A tryptophan on one of the target's helices lies at the center of the site studied here. The target is a DnaA N-terminal domain-containing protein from Bradyrhizobium erythrophlei, and the binder is a nanobody. All structures and binding effects described here are inferred by computation, and none has been observed experimentally.

Target sequence: MLPTKAQQQAIEAKLNFVLGADTYDRWFLGFACGGLTDDTVEVFVKDGDTAAVVGTEYSWHVAVIVENVLKKPVKRVNVLSKDTSQAR

Starting nanobody: QVQLVESGGGLVQAGDSLRLSCAASGLTSSISQMGWFRQAPGREREFVASINRNGRITYGTDSVKGRFAISRDNAKNTMYLQMNSLKPEDTAVYYCAAGEAIELGISAVYWGQGTQVTVSS

The predicted pose of the binder on its target:
């Protein structure tokens, strides 16, 4: 399932609040959720270096916030870069 | 498979202390973080505190910081949450959680069943 526009905005606002503006701007600027399937949320970030950091340091925060907003279980987070995932 | 079991909850008076425990089993080397979340009736699940394998600690809101302390006993594969100066607003089900890097770019989150903490005025 895909988040609605309002849900995407809520996820962004909650991440910004929880992480603080400096961290959010560094790692989540341009962030988008792709979809939630089989308890896995896809998450798109700007590039591969960003995807590596988000995947190792912030995926937990993404999972909890997406679950809170979508009211659906999130057991896994798949962090993808827009540069490579868009070309596929 | 990773399993998380919470204990130590109960009914206490405002100002009291409690220590929650989270015993982990089925651990793999890829567990990167453990932590606590809580959920009060009618509210969203709230981040309380976390500790990674290197001992780096993160706390949620300022109202928790300074009153609660997270720690980990690696020999026992057990994480603790020391809760001091408890307030009625701390009443919630407290959940243990763990994060695991399972593949490149993919992380899994595991949850315990929860333990009830009730703080009466």
């Amino acid at each position: 399932m895909l988040p609605t526009k309002a849900q995407q905005q809520a996820i962004e606002a909650k991440l910004n609040f929880v992480l603080g503006a400096d961290t959010y701007d560094r790692w989540f600027l341009g962030f988008a959720c792709g979809g939630l399937t089989d308890d896995t949320v896809e998450v798109f970030v700007k590039d591969g270096d960003t995807a590596a950091v988000v995947g190792t340091e912030y995926s937990w925060h993404v999972a909890v916030i997406v679950e809170n907003v979508l009211k659906k279980p999130v057991k896994r987070v798949n962090v993808l870069s827009k540069d490579t995932s868009q070309a596929r | 498979q990773v399993q998380l079991v919470e204990s130590g909850g109960g009914l206490v008076q405002a100002g009291d202390s409690l220590r929650l425990s989270c015993a982990a089993s089925g651990l793999t080397s890829s567990i990167s973080q453990m932590g606590w979340f809580r959920q009060a009736p009618g509210r969203e699940r709230e981040f309380v505190a976390s500790i990674n394998r290197n001992g780096r600690i993160t706390y949620g809101t300022d109202s928790v910081k300074g009153r609660f302390a997270i720690s980990r006993d690696n020999a026992k594969n057990t994480m603790y949450l020391q809760m001091n100066s408890l307030k009625p607003e701390d009443t919630a089900v407290y959940y243990c959680a763990a994060g695991e890097a399972i593949e490149l770019g993919i992380s899994a989150v595991y949850w315990g069943q929860g333990t009830q903490v009730t703080v009466s005025s």

Residues are numbered sequentially along each chain, not by an antibody scheme. In the starting model, binder residues Q33, F37, S50 and A97 surround that tryptophan, W60. The binder's CDR3 runs along a target strand, where G105, S107 and V109 form backbone hydrogen bonds with target V79, V77 and K75, respectively. Each variant makes one swap in the binder and is compared with the reference, the best design up to that point.

Swapping G to N at position 35, in CDR1, gives a variant that is predicted to bind more weakly. The glycine only grazes target W60, and with asparagine the complex cannot be modelled reliably. There may be little room for a side chain here.

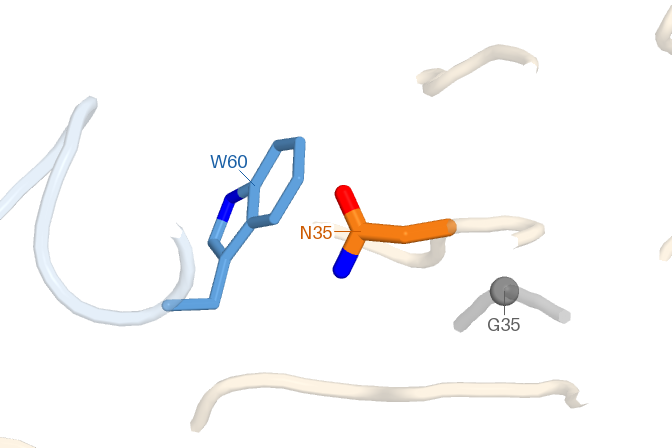
G to N at position 35 beside target W60, with the old side chain in gray, the new one in orange and target residues in blue. Only one of the repeated predictions is pictured each time, with dashes for its possible hydrogen bonds; the discussion ignores those that don't recur across predictions.

With A to R at position 108, in CDR3, predicted binding is about the same. The alanine makes marginal contact with target K75 and R76, and arginine brings a like charge near R76. New contacts elsewhere, from binder F47 to target H61 and binder L104 to target A52, may offset the repulsion.

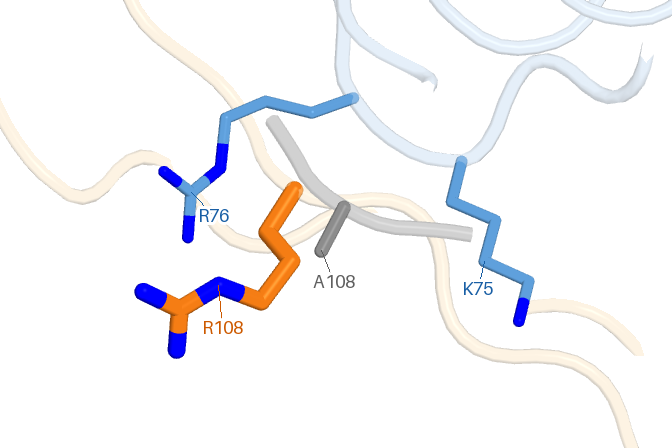
A to R at position 108, with target K75 and R76.

The swap I to E at position 106, also in CDR3, leaves predicted binding essentially unchanged. A contact with target N78 gives way to a salt bridge with R76, and binder S32, Q33 and F47 gain contacts. An exposed ion pair competes with water, which may be why it brings no net benefit.

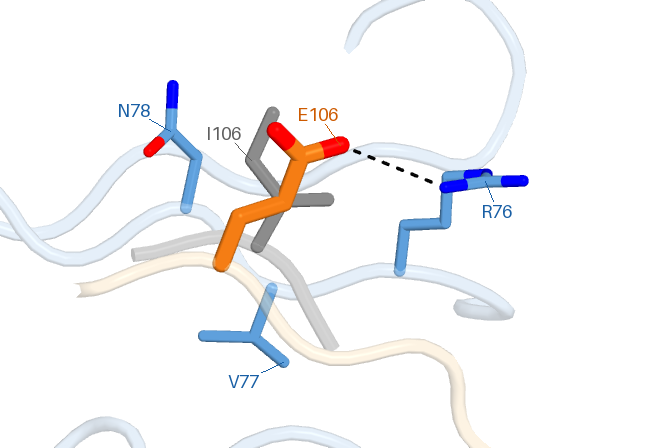
I to E at position 106, with target R76, V77 and N78.

A variant with S to Q at position 107 is predicted to bind about as tightly as the reference. Serine hydrogen-bonds to target S59 and the backbone of G55. Glutamine keeps the G55 bond, loses the one to S59 and rests against both residues, apparently an even trade.

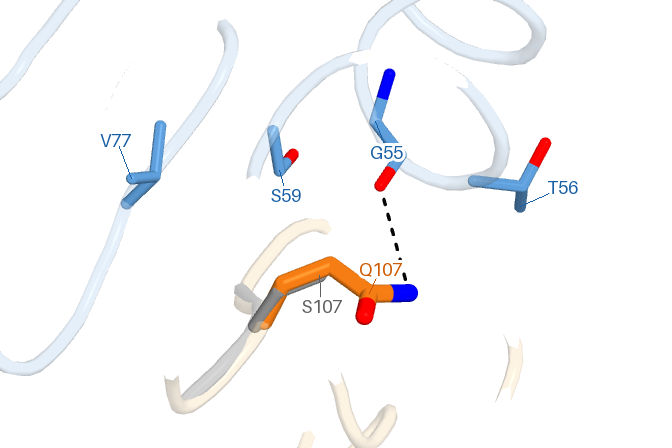
S to Q at position 107, with target G55, T56, S59 and V77.

After G to S at position 35, the nanobody is predicted to bind more weakly. As with asparagine, no dependable model of the complex emerges. Since even serine is disfavored, the position probably needs glycine's small size beside target W60, or its backbone freedom.

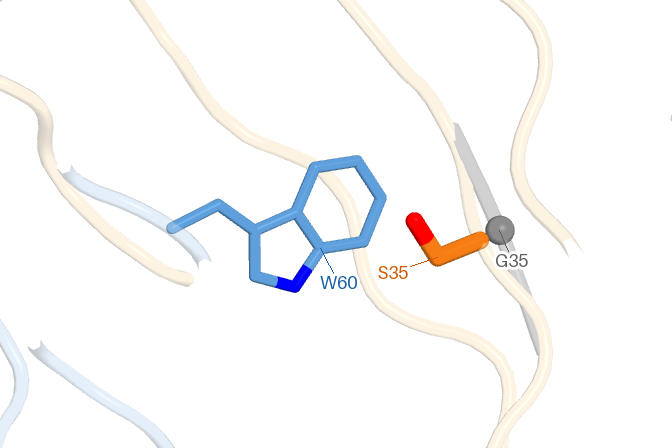
G to S at position 35 near target W60, with the variant laid onto the earlier design's pose.

With S to W at position 107, the design is predicted to bind more tightly and becomes the reference. The indole gives up serine's side-chain hydrogen bonds and lies across target G55, T56 and S59, while the backbone bond to V77 persists. Elsewhere, binder F47 gains contact with target H61, and binder E44 loses its salt bridge to target K71. These small helix residues plausibly leave a surface that a broad ring can cover.

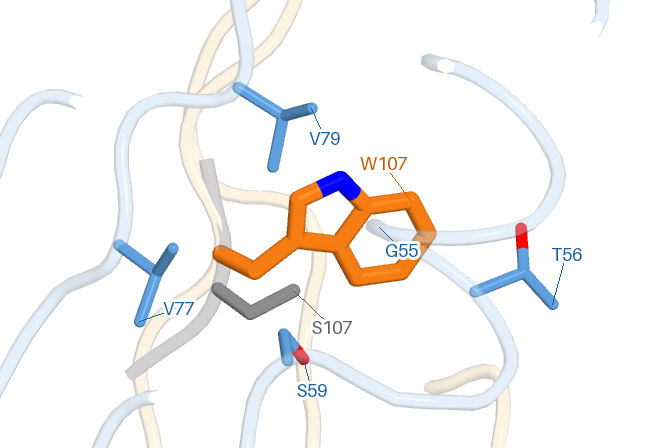
S to W at position 107, with target G55, T56, S59, V77 and V79.

The variant carrying S to Y at position 32, in CDR1, is predicted to bind much more tightly and is carried forward. Serine hardly reaches target T56, whereas tyrosine sits against it. Covering more of the helix probably helps, although this contact alone does not obviously account for so large an effect.

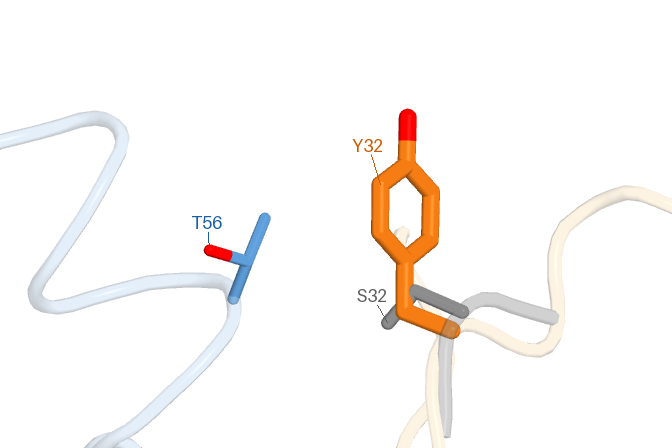
S to Y at position 32, with target T56.

On this reference, A to R at position 108 is predicted to bind much more weakly. Arginine again brings positive charge near target R76, and now also presses against it. New contacts from binder Q33 and R45 do not compensate. The same swap was neutral before W107 and Y32 were present, so its effect depends on the surrounding design.

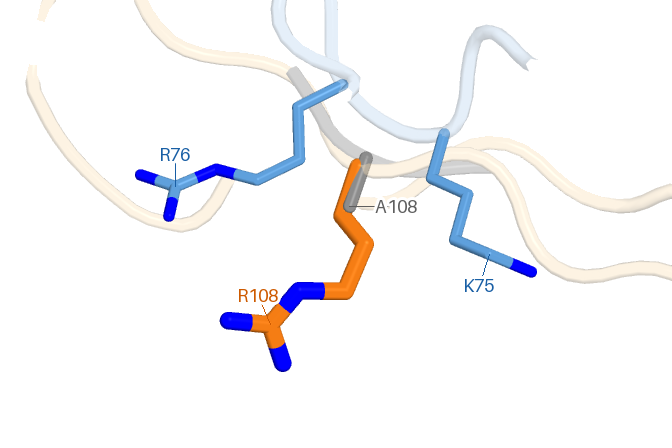
A to R at position 108 in the design carrying Y32 and W107, with target K75 and R76.

With A to E at position 108, the variant is predicted to bind much more weakly. Glutamate lies against target R76 and forms a salt bridge with it, and binder Q33 gains a hydrogen bond to target E57. Because both charges are costly, repulsion cannot be the whole explanation. A long side chain may fit poorly here in the current interface.

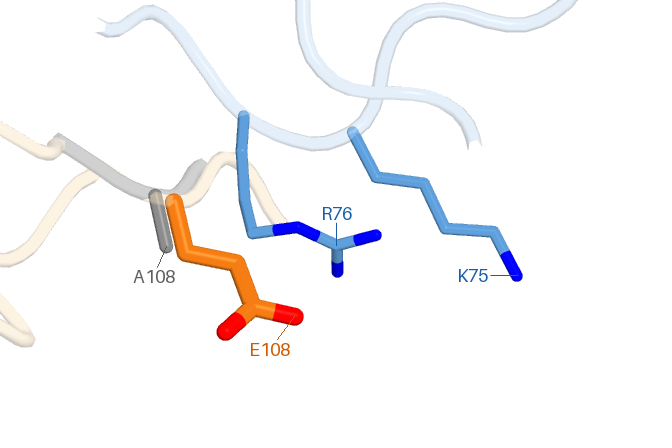
A to E at position 108, with target K75 and R76.

Changing V to I at position 109, in CDR3, makes no appreciable difference to predicted binding. Both residues contact target W60 and keep the backbone bond to K75. Isoleucine also reaches S59, but valine appears to fill the space adequately.

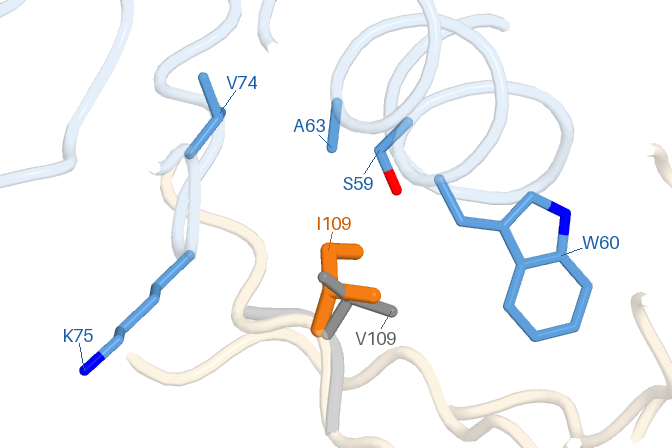
V to I at position 109, with target S59, W60, A63, V74 and K75.

The V to G variant at position 109 is predicted to bind much more weakly, and its placement on the target becomes uncertain. Glycine removes the branched side chain that meets target W60. It probably also loosens the stretch of backbone that pairs with K75.

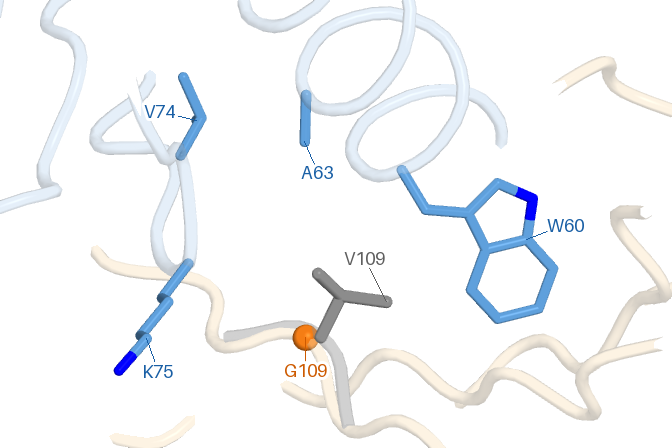
V to G at position 109, with target W60, A63, V74 and K75.

Following Y to W at position 32, the design is predicted to bind more weakly. Tryptophan keeps the contact with target T56 and adds a hydrogen bond to its backbone, so the contacts do not explain the loss. Tyrosine may simply be the better shape for this spot.

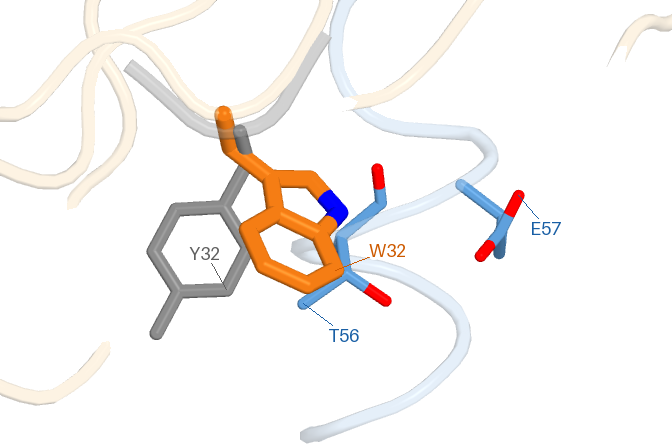
Y to W at position 32, with target T56 and E57.

The swap G to K at position 99, in CDR3, yields a variant that is predicted to bind more tightly, and it replaces the reference. Glycine only brushes target W60. Lysine lies along that ring and hydrogen-bonds to target S59 and the backbone of G55 and T56. Its pairing of a nonpolar stem with a charged tip seems to suit the site, even though binder Y32 loses contact with T56 and binder Q33 loses a hydrogen bond to that residue's backbone.

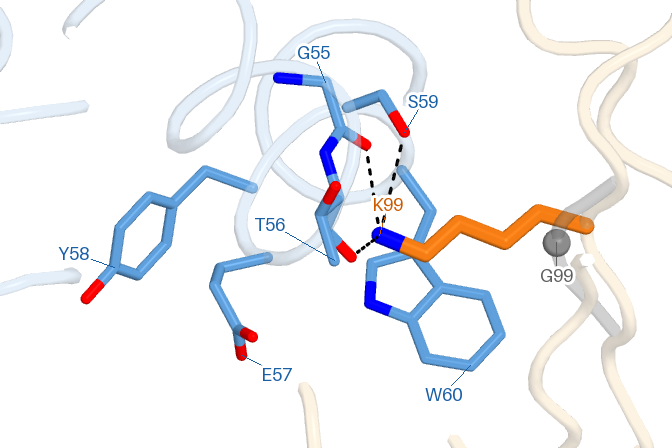
G to K at position 99, with target G55, T56, E57, Y58, S59 and W60.

With A to N at position 97, at the base of CDR3, the nanobody is predicted to bind much more weakly. Both side chains contact target W60, and binder Q33, A98 and V109 even gain contacts. A likely cost is the burial of a larger, polar amide where a methyl group met the ring.

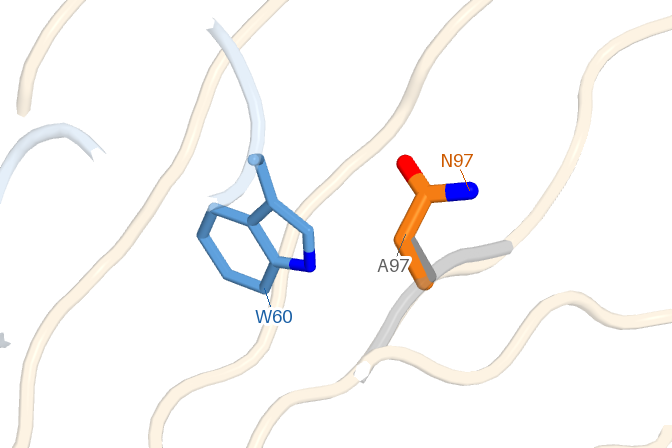
A to N at position 97, with target W60.

Predicted binding holds steady after Q to A at position 33, in CDR1. Alanine still touches target W60, and binder Y32 regains contact with target T56. The glutamine's amide therefore seems dispensable.

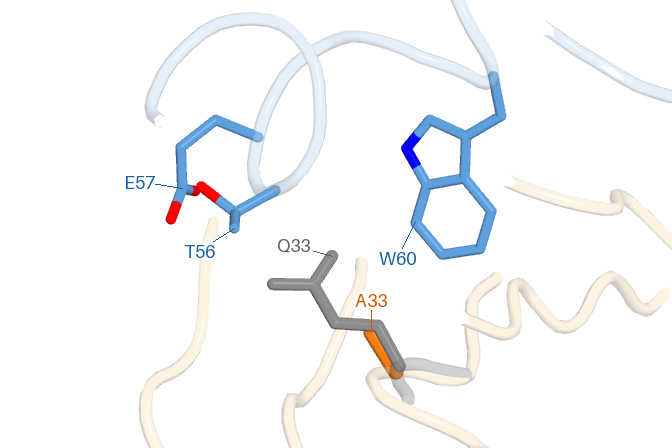
Q to A at position 33, with target T56, E57 and W60.

A variant with W to F at position 107 is predicted to bind more weakly. Phenylalanine meets the same target residues, G55, T56 and S59, and retains the backbone bond to V77. The smaller ring presumably covers this patch less completely.

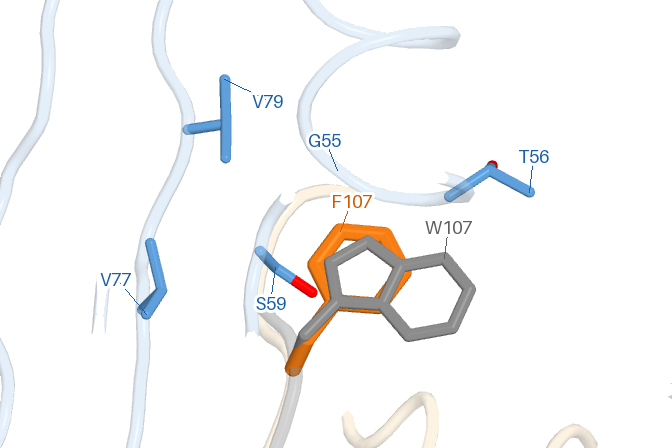
W to F at position 107, with target G55, T56, S59, V77 and V79.

The swap T to R at position 58, in CDR2, is neutral for predicted binding. Threonine has no persistent target contact, while arginine forms a salt bridge with target E57, and binder Q33 regains its bond to the target T56 backbone. As at position 106, the added ion pair brings no clear gain.

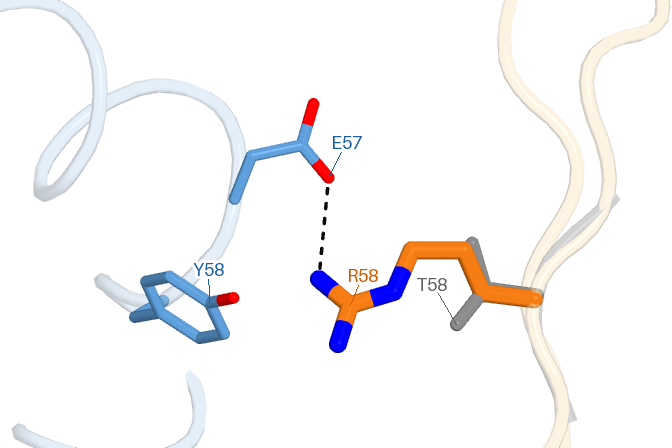
T to R at position 58, with target E57 and Y58.

With L to P at position 104, the variant is predicted to bind much as the reference does. Neither residue stays in contact with the target, and this part of CDR3 appears to tolerate proline's constrained backbone.

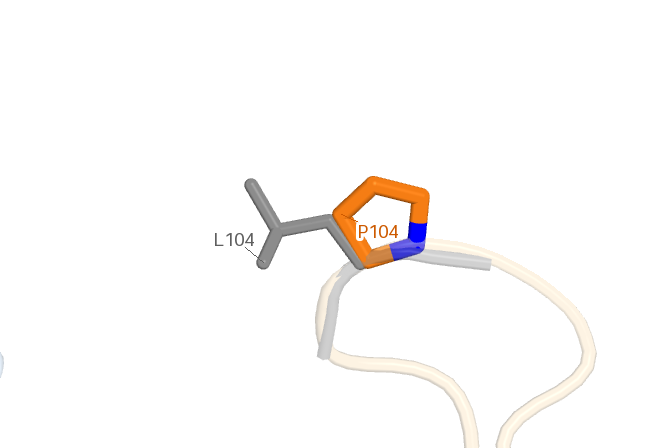
L to P at position 104, with no target residue close enough to be drawn.

Replacing I with a smaller residue, I to V at position 106, has little effect on predicted binding. Valine keeps the contact with target N78 but loses that with R76, and binder Q33 again bonds to the target T56 backbone. Together with the glutamate result, this suggests a permissive position.

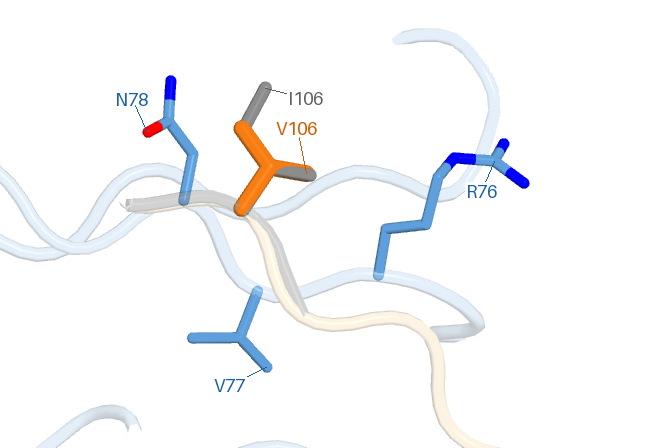
I to V at position 106, with target R76, V77 and N78.

The best design overall combines S to Y at position 32, G to K at position 99 and S to W at position 107. It is predicted to bind much more tightly than the starting nanobody, and its interface is modelled with confidence.

Final nanobody: QVQLVESGGGLVQAGDSLRLSCAASGLTSSIYQMGWFRQAPGREREFVASINRNGRITYGTDSVKGRFAISRDNAKNTMYLQMNSLKPEDTAVYYCAAKEAIELGIWAVYWGQGTQVTVSS

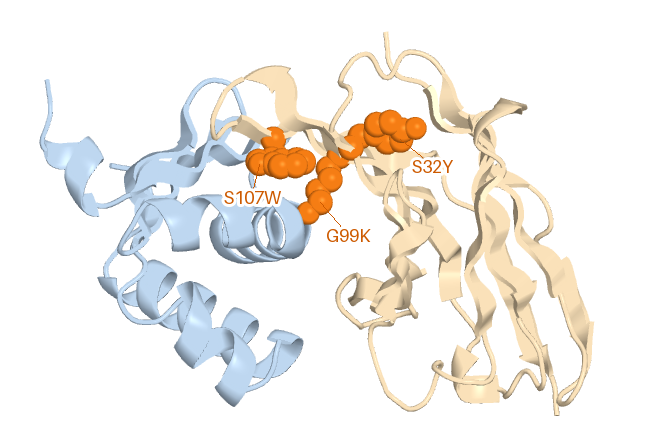
The final complex, with the target in pale blue, the binder in pale orange and the side chains that differ from the start as orange spheres.

The predictions favor a binder that encloses target W60 and pairs its CDR3 backbone with target K75, V77 and V79. Around the tryptophan, they favor glycine at binder position 35, alanine at 97 and valine or isoleucine at 109, alongside the untested contacts of F37, F47 and S50. At target G55, T56 and S59, they favor a broad tryptophan ring at binder position 107 and a hydrogen-bonding lysine at 99. Tyrosine is preferred at 32, although its contact with T56 is not steady in the final design. Binder positions 33, 58, 104 and 106 tolerate the swaps tried, and added salt bridges offer no predicted advantage. The changes the predictions disfavor are a side chain at 35, a larger polar residue at 97, glycine at 109, tryptophan at 32, a smaller ring at 107 and, once Y32 and W107 are present, a long residue of either charge at 108.